# Redesigning a nanobody against a DUF721 domain-containing protein

The target was a bacterial DUF721 domain-containing protein.

Target sequence: MKLNQQLNLKEVLLAALKSKLNSSDYCALLLYEKWESICGKEISEKTKPKSLYKNVLTVSVENPVLIFELGFIKNEFITKINEFFSSEINGLHLDKTIKIKNIRFVNK

Starting nanobody, numbered sequentially along the chain: EVKLVESGGGLVQPGGSLRLSCAASGSVSSLLAMGWYRQTPGKQRDLVADIIFYDFIRYGDSVKGRFTISRDNTKNTVYLQMNSLKPEDTAVYYCYGRTRANVKYWGQGTQVTVSS

A model of the two together, with the target as the first chain:
Amino acid sequence: MKLNQQLNLKEVLLAALKSKLNSSDYCALLLYEKWESICGKEISEKTKPKSLYKNVLTVSVENPVLIFELGFIKNEFITKINEFFSSEINGLHLDKTIKIKNIRFVNK
Amino acid sequence: EVKLVESGGGLVQPGGSLRLSCAASGSVSSLLAMGWYRQTPGKQRDLVADIIFYDFIRYGDSVKGRFTISRDNTKNTVYLQMNSLKPEDTAVYYCYGRTRANVKYWGQGTQVTVSS
């Protein structure tokens, strides 16, 4: 049985960057690539994951009203991001357990 | 006040499908989330699926890939499409709503029974 799969350009790029980026920067890139699948279309169009530092994810948010509303679902958001990281370990995109403890929403 | 009215439960064989509906009325603009929980005798209600905001969706682990939640925003109605039903899906299914003030509303419950 031969495995003959063509990775799309994004998957090839992610694999190459895995070895060149530190763990936190690579995790932020994975979040960016899968952001819509994590938080849905409406939220993903108005937000972007910016950086991960000391288990705190910084997410840029289009406007202050949305920052306030996202506060109501911060814990659900954290849970879903950590579920994503767990699935990426099982999918071999991550080598070790990564979890965030908090999200900081910022206006940009 | 928010009122939740459920429909669509019933008896189905393993492998079958059901679709639940829940219509919200009253002060529906106050709702942050709508969805479904289920309860078997002697246990607490467990999350099946919900939609928070417009399309931030959560599923319980045991139903991922088999159940699909959707929302018709013009009718303030959420639907639960349940495919590949198993005997362990047998439960009372409750429509659920939560406001930004964390006020919780529940429907009356509808029985779903999966049995030969």

Every structure here, and every verdict on whether a change strengthened, weakened or preserved binding, came from computation rather than measurement.

1. The first trial changed D to E at position 55, in the nanobody's CDR2 loop, and the variant ranked worse than the starting design. D55 had rested against the target's G40 and hydrogen-bonded to the backbone of its K41. E55 kept the charge, but the variant could not be placed reliably on the target. The longer side chain may have overshot that close backbone contact. The starting design remained the baseline.

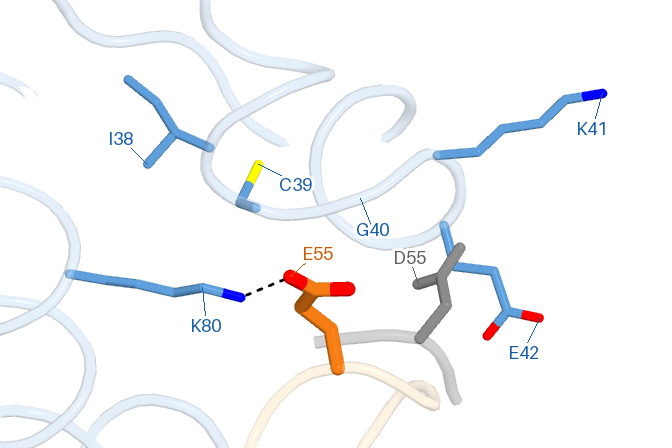
D to E at position 55 near the target's G40, K41 and E42, with the old side chain in gray, the new one in orange and target residues in blue. Throughout, dashed lines are the polar contacts of just the one model drawn; the text goes by what most predictions agree on, which may be fewer bonds.

2. Two CDR2 changes, Y to N at position 54 and F to L at position 56, together ranked about level with the baseline. Y54 had packed against the target's E42, and N54 hydrogen-bonded to it instead. F56 had reached the target's C39, I43, I73, E76, F77 and K80, whereas the smaller L56 kept only C39, I43 and K80. The new hydrogen bond may have offset the lost packing. Neither change was kept.

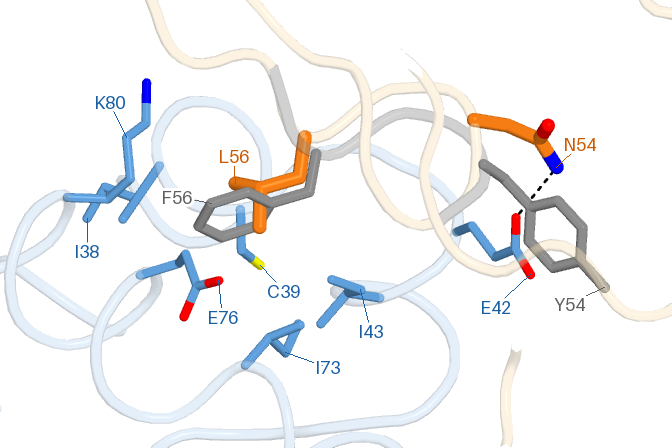
Y to N at position 54 and F to L at position 56, with target residues including C39, E42, I43 and K80.

3. With F to Q at position 53 in CDR2 and R to Y at position 100 in CDR3, the nanobody was predicted to bind more weakly. F53 had covered the target's hydrophobic I43, L66 and L70, while R100 had formed a salt bridge with its E69. No dependable binding pose emerged. A polar group on a greasy patch or a missing charge pair could each have been responsible, and both changes were dropped.

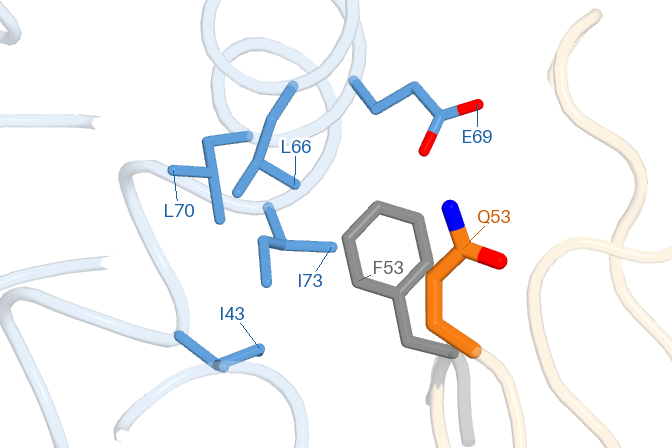
F to Q at position 53, overlaid on the earlier pose beside the target's I43, L66 and L70.

4. Next came L to I at position 31 in CDR1 and I to P at position 57 in CDR2, a pair that ranked worse and was set aside. L31 had made no lasting contact, but the backbone of I57 had hydrogen-bonded to the target's K80. Proline restricts backbone shape and might have distorted this stretch, although the modelled complex was too uncertain to show it, and the effects of the two changes could not be separated.

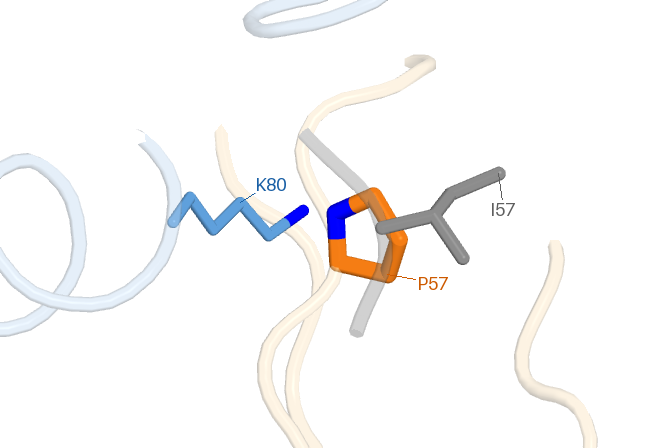
I to P at position 57, with the target's K80.

5. Changing F to Y at position 56 gave a design predicted to bind more weakly, so F56 stayed. Its ring had sat among the target's C39, I43, I73 and F77, flanked by E76 and K80. Tyrosine adds only a hydroxyl, yet the variant found no convincing position on the target. That largely nonpolar site plausibly lacked the room or the hydrogen-bond partner that a hydroxyl needs.

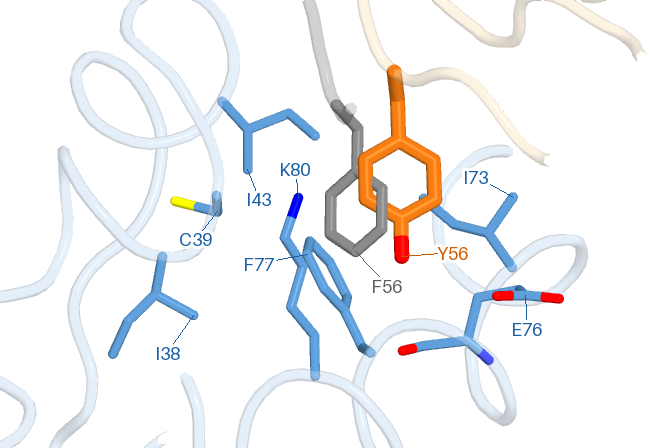
F to Y at position 56 among target residues including C39, I43, I73 and F77.

6. The change from I to M at position 52, in CDR2, ranked far better. M52 touched the same target residues as I52, namely I73 and E76, but its neighbours shifted. The binder's Y54 gained packing against the target's I43 and L66, F53 gained the target's F72 and left I43, and D55 let go of the target's G40 and K41. Methionine is unbranched and flexible, which may have allowed the loop to settle more snugly. This design became the baseline.

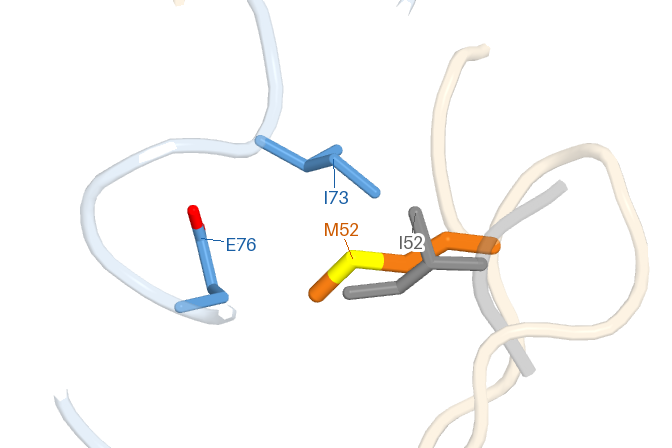
I to M at position 52, with the target's I73 and E76.

7. Combining Y to D at position 54 with F to R at position 56 gave a nanobody predicted to bind far more weakly. In the new baseline, Y54 lay against the target's E42, I43, L66 and E69 and hydrogen-bonded to E69, while F56 still occupied its nonpolar site. The variant had no trustworthy pose. An aspartate near glutamates and an arginine among hydrophobic side chains were both likely liabilities, and neither was carried forward.

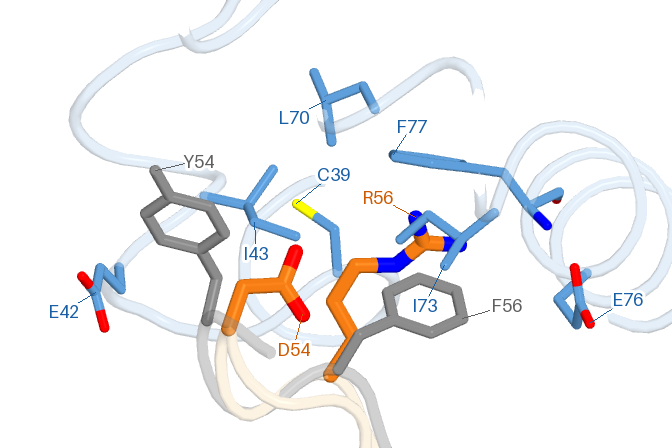
Y to D at position 54 and F to R at position 56, overlaid on the earlier pose near the target's E42, I43, I73 and F77.

8. After a change from F to I at position 53, the design was predicted to bind more tightly. By this point F53 lay against the target's E69, F72 and I73, and I53 kept E69 and I73 while giving up F72. The contacts alone did not explain the gain, though a more compact hydrophobic side chain may have fitted the rearranged loop better. I53 joined M52 in the baseline.

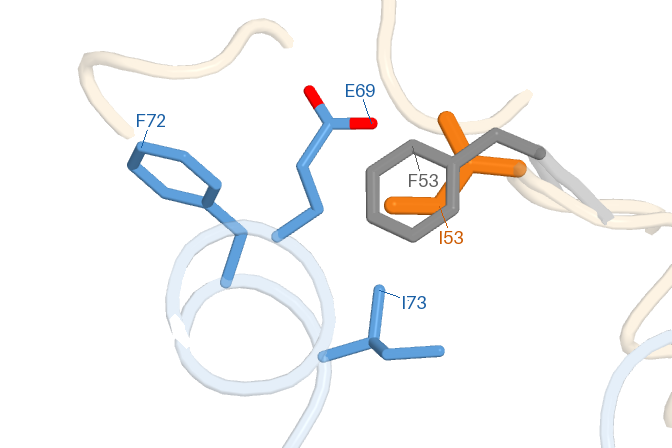
F to I at position 53, with the target's E69, F72 and I73.

9. This trial paired F to M at position 56 with R to Y at position 98 in CDR3, and it ranked far worse. M56 held on to the target's I73, E76 and K80 but lost C39, I43 and F77. R98 had made a salt bridge with the target's E76 and a hydrogen bond to the backbone of its F72, whereas Y98 made no consistent contact. Either loss could have mattered, and the baseline stood.

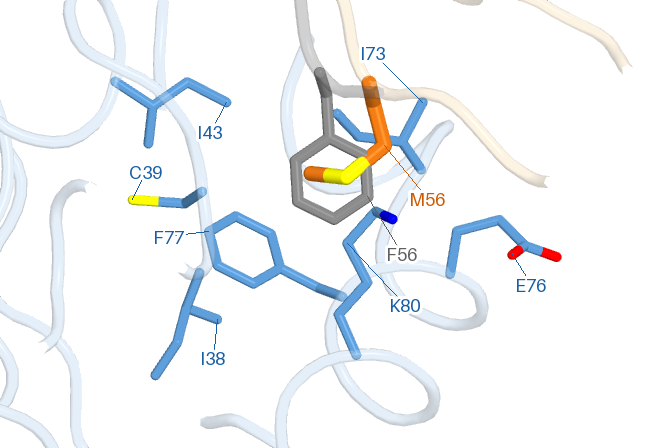
F to M at position 56, with target residues including C39, I43, I73, F77 and K80.

10. Changing R to K at position 58, in CDR2, ranked worse and was not kept. R58 had leaned on the target's E76, which K58 only grazed. The hydrogen bonds from the binder's I57 to the target's K80 and from the binder's R98 to the target's F72 also disappeared. Since the positive charge was preserved, arginine's longer reach or flat tip probably made the difference.

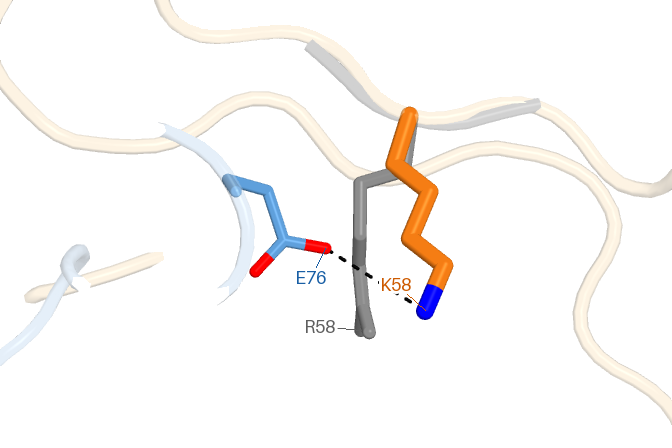
R to K at position 58 beside the target's E76, with the old binder overlaid on the new pose.

11. A change from V to I at position 28, in CDR1, left predicted binding essentially unchanged. Neither side chain made steady contact with the target, so the extra carbon apparently had little to act on. The baseline kept V28.

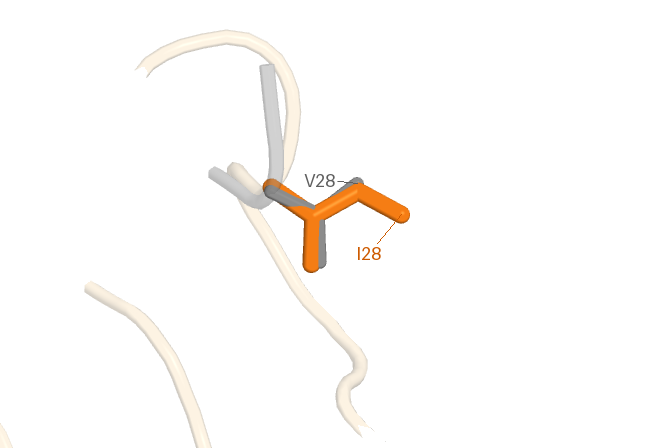
V to I at position 28, with no target residue near enough to draw.

12. With I to L at position 53, the design ranked about the same. L53 still touched the target's E69 but no longer its I73, and the binder's R98 lost its hydrogen bond to the target's F72 backbone. Those losses seemed to cost little, suggesting that either aliphatic shape suited the position. I53 was retained.

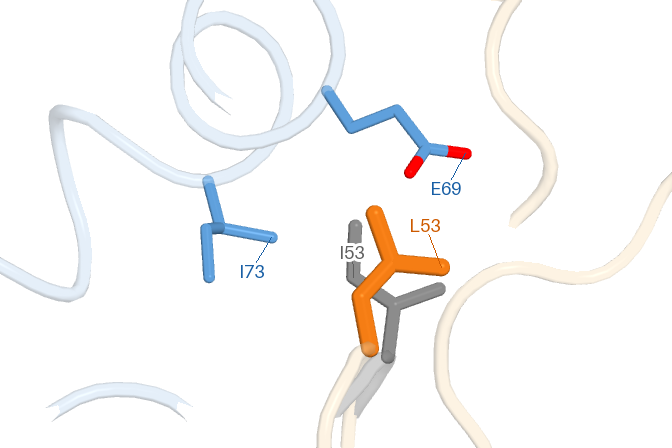
I to L at position 53, with the target's E69 and I73.

13. Tried alone, I to P at position 57 gave a variant predicted to bind far more weakly. The backbone hydrogen bond to the target's K80 survived, the binder's L32 gained contact with the target's I73, and R98 lost its bond to the target's F72. These modest shifts did not account for so large a drop. Proline's rigid ring and missing amide hydrogen may have strained the nanobody itself, and the change was discarded.

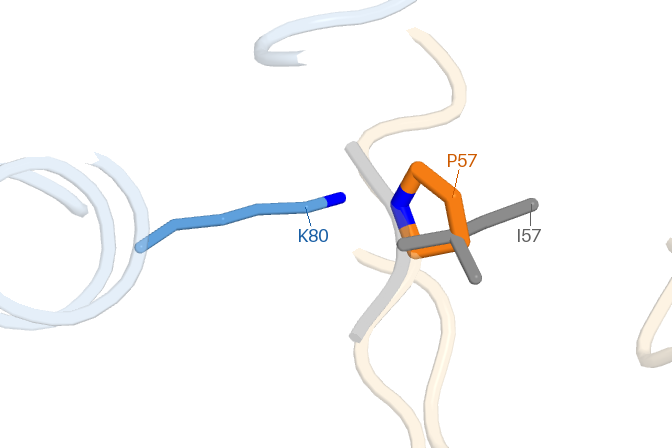
I to P at position 57, next to the target's K80.

14. The change from Y to S at position 54 ranked far worse, leaving the baseline as it was. Y54 had spanned the target's E42, I43, L66 and E69, with a hydrogen bond to E69, and the serine variant could not be positioned with any certainty. Serine has a hydroxyl too, but was probably too short to replace either the ring's packing or its hydrogen bond. Asparagine had been tolerated in trial 2, though that was before Y54 acquired this broader role.

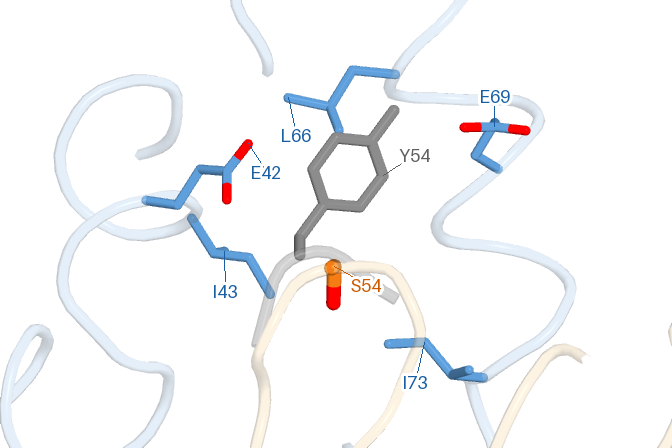
Y to S at position 54, overlaid on the earlier pose with the target's E42, I43, L66 and E69.

15. A design carrying F to L at position 56 and I to L at position 57 was predicted to bind more weakly. L57 preserved the backbone hydrogen bond to the target's K80, but L56 fell short of the target's E76 and F77. A less completely filled site was a plausible cause, this time without the N54 that might have compensated in trial 2. L57 could also have contributed, and both changes were dropped.

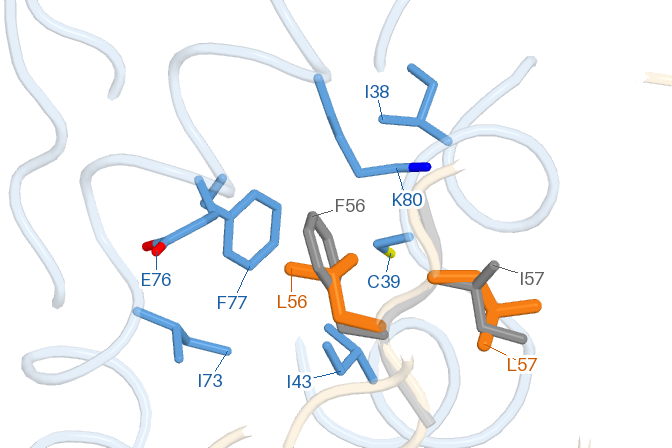
F to L at position 56 and I to L at position 57, with target residues including I43, E76, F77 and K80.

16. Together, I to E at position 57 and R to Y at position 100 ranked far worse. The nanobody moved to a different pose, in which E57 formed a salt bridge with the target's K50, made backbone hydrogen bonds with its K50 and L52, and touched its S51. Y100 met the target's L17, whereas R100 had paired with E69 and rested on F72. The new contacts were apparently a poor substitute for the original site, and neither change was adopted.

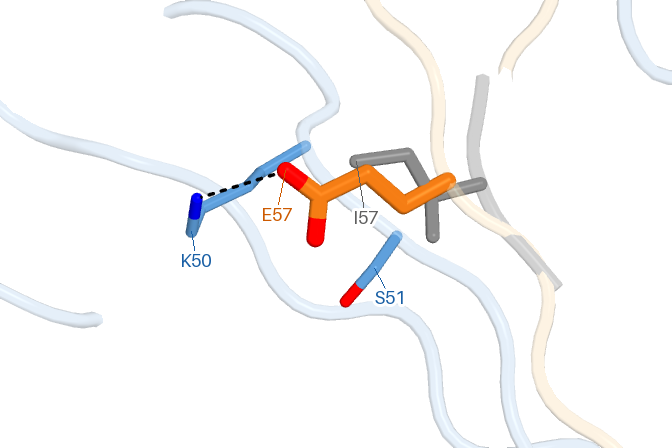
I to E at position 57 near the target's K50 and S51, with the old binder overlaid on the new pose.

17. With V to I at position 28 and M to I at position 34, both in CDR1, the nanobody was predicted to bind more tightly, and both changes were kept. Neither position held a steady target contact before or after. Elsewhere, the binder's L32 gained packing against the target's I73, D61 came near the target's like-charged E83, and R98 lost its bond to the target's F72. Because I28 alone had been neutral, the gain probably came from I34 or from the pair, perhaps through a subtle repositioning of the loop.

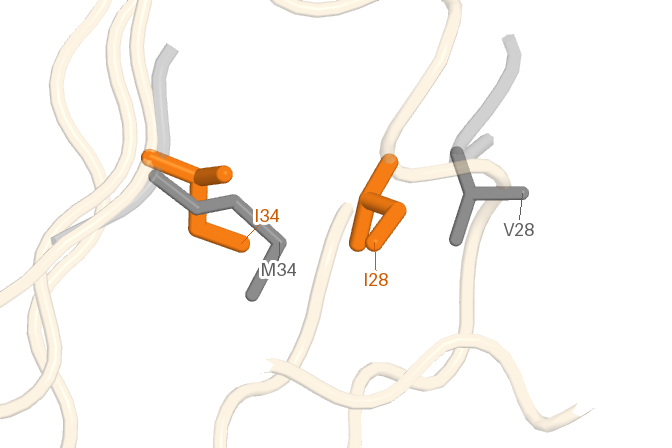
V to I at position 28 and M to I at position 34, with the old binder overlaid on the new pose and no target residue near enough to draw.

The best design came from trial 17 and carried V to I at position 28, M to I at position 34, I to M at position 52 and F to I at position 53. It ranked far better than the starting nanobody, and its interface was predicted with confidence.

Final sequence: EVKLVESGGGLVQPGGSLRLSCAASGSISSLLAIGWYRQTPGKQRDLVADIMIYDFIRYGDSVKGRFTISRDNTKNTVYLQMNSLKPEDTAVYYCYGRTRANVKYWGQGTQVTVSS

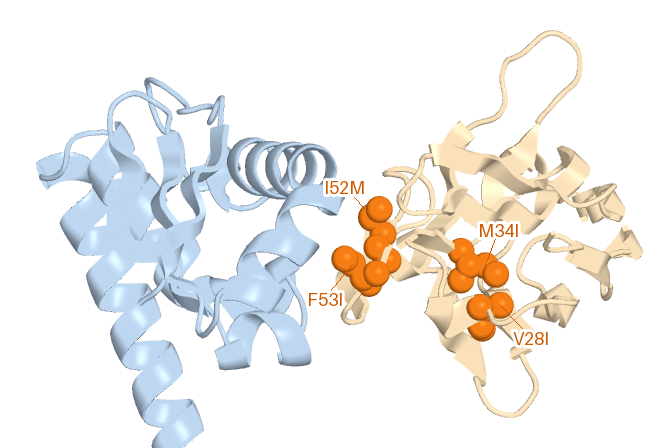
The whole final complex, with the target in pale blue, the binder in pale orange and the side chains that differ from the start as orange spheres.

Against this target, the predictions favored a hydrophobic CDR2 laid across a helical surface. At its centre was phenylalanine at position 56, among the target's C39, I43, I73 and F77, with tyrosine at 54 covering the target's E42, I43, L66 and E69. Beside the target's I73, they preferred flexible methionine at 52 and an aliphatic residue, isoleucine or leucine, at 53. Isoleucines at 28 and 34, taken together, appeared to help indirectly.

Around that core, the favored design met the target's glutamates with basic side chains: R58 and R98 at E76, R100 at E69, and the framework's K64 at E83. Only R58 was tested alone, and there arginine outranked lysine. The predictions argued against proline at 57, tyrosine at 56 and serine at 54. More tentatively, since the evidence came from paired changes, they also favored keeping charges out of positions 54 and 56 and leaving the CDR3 arginines in place.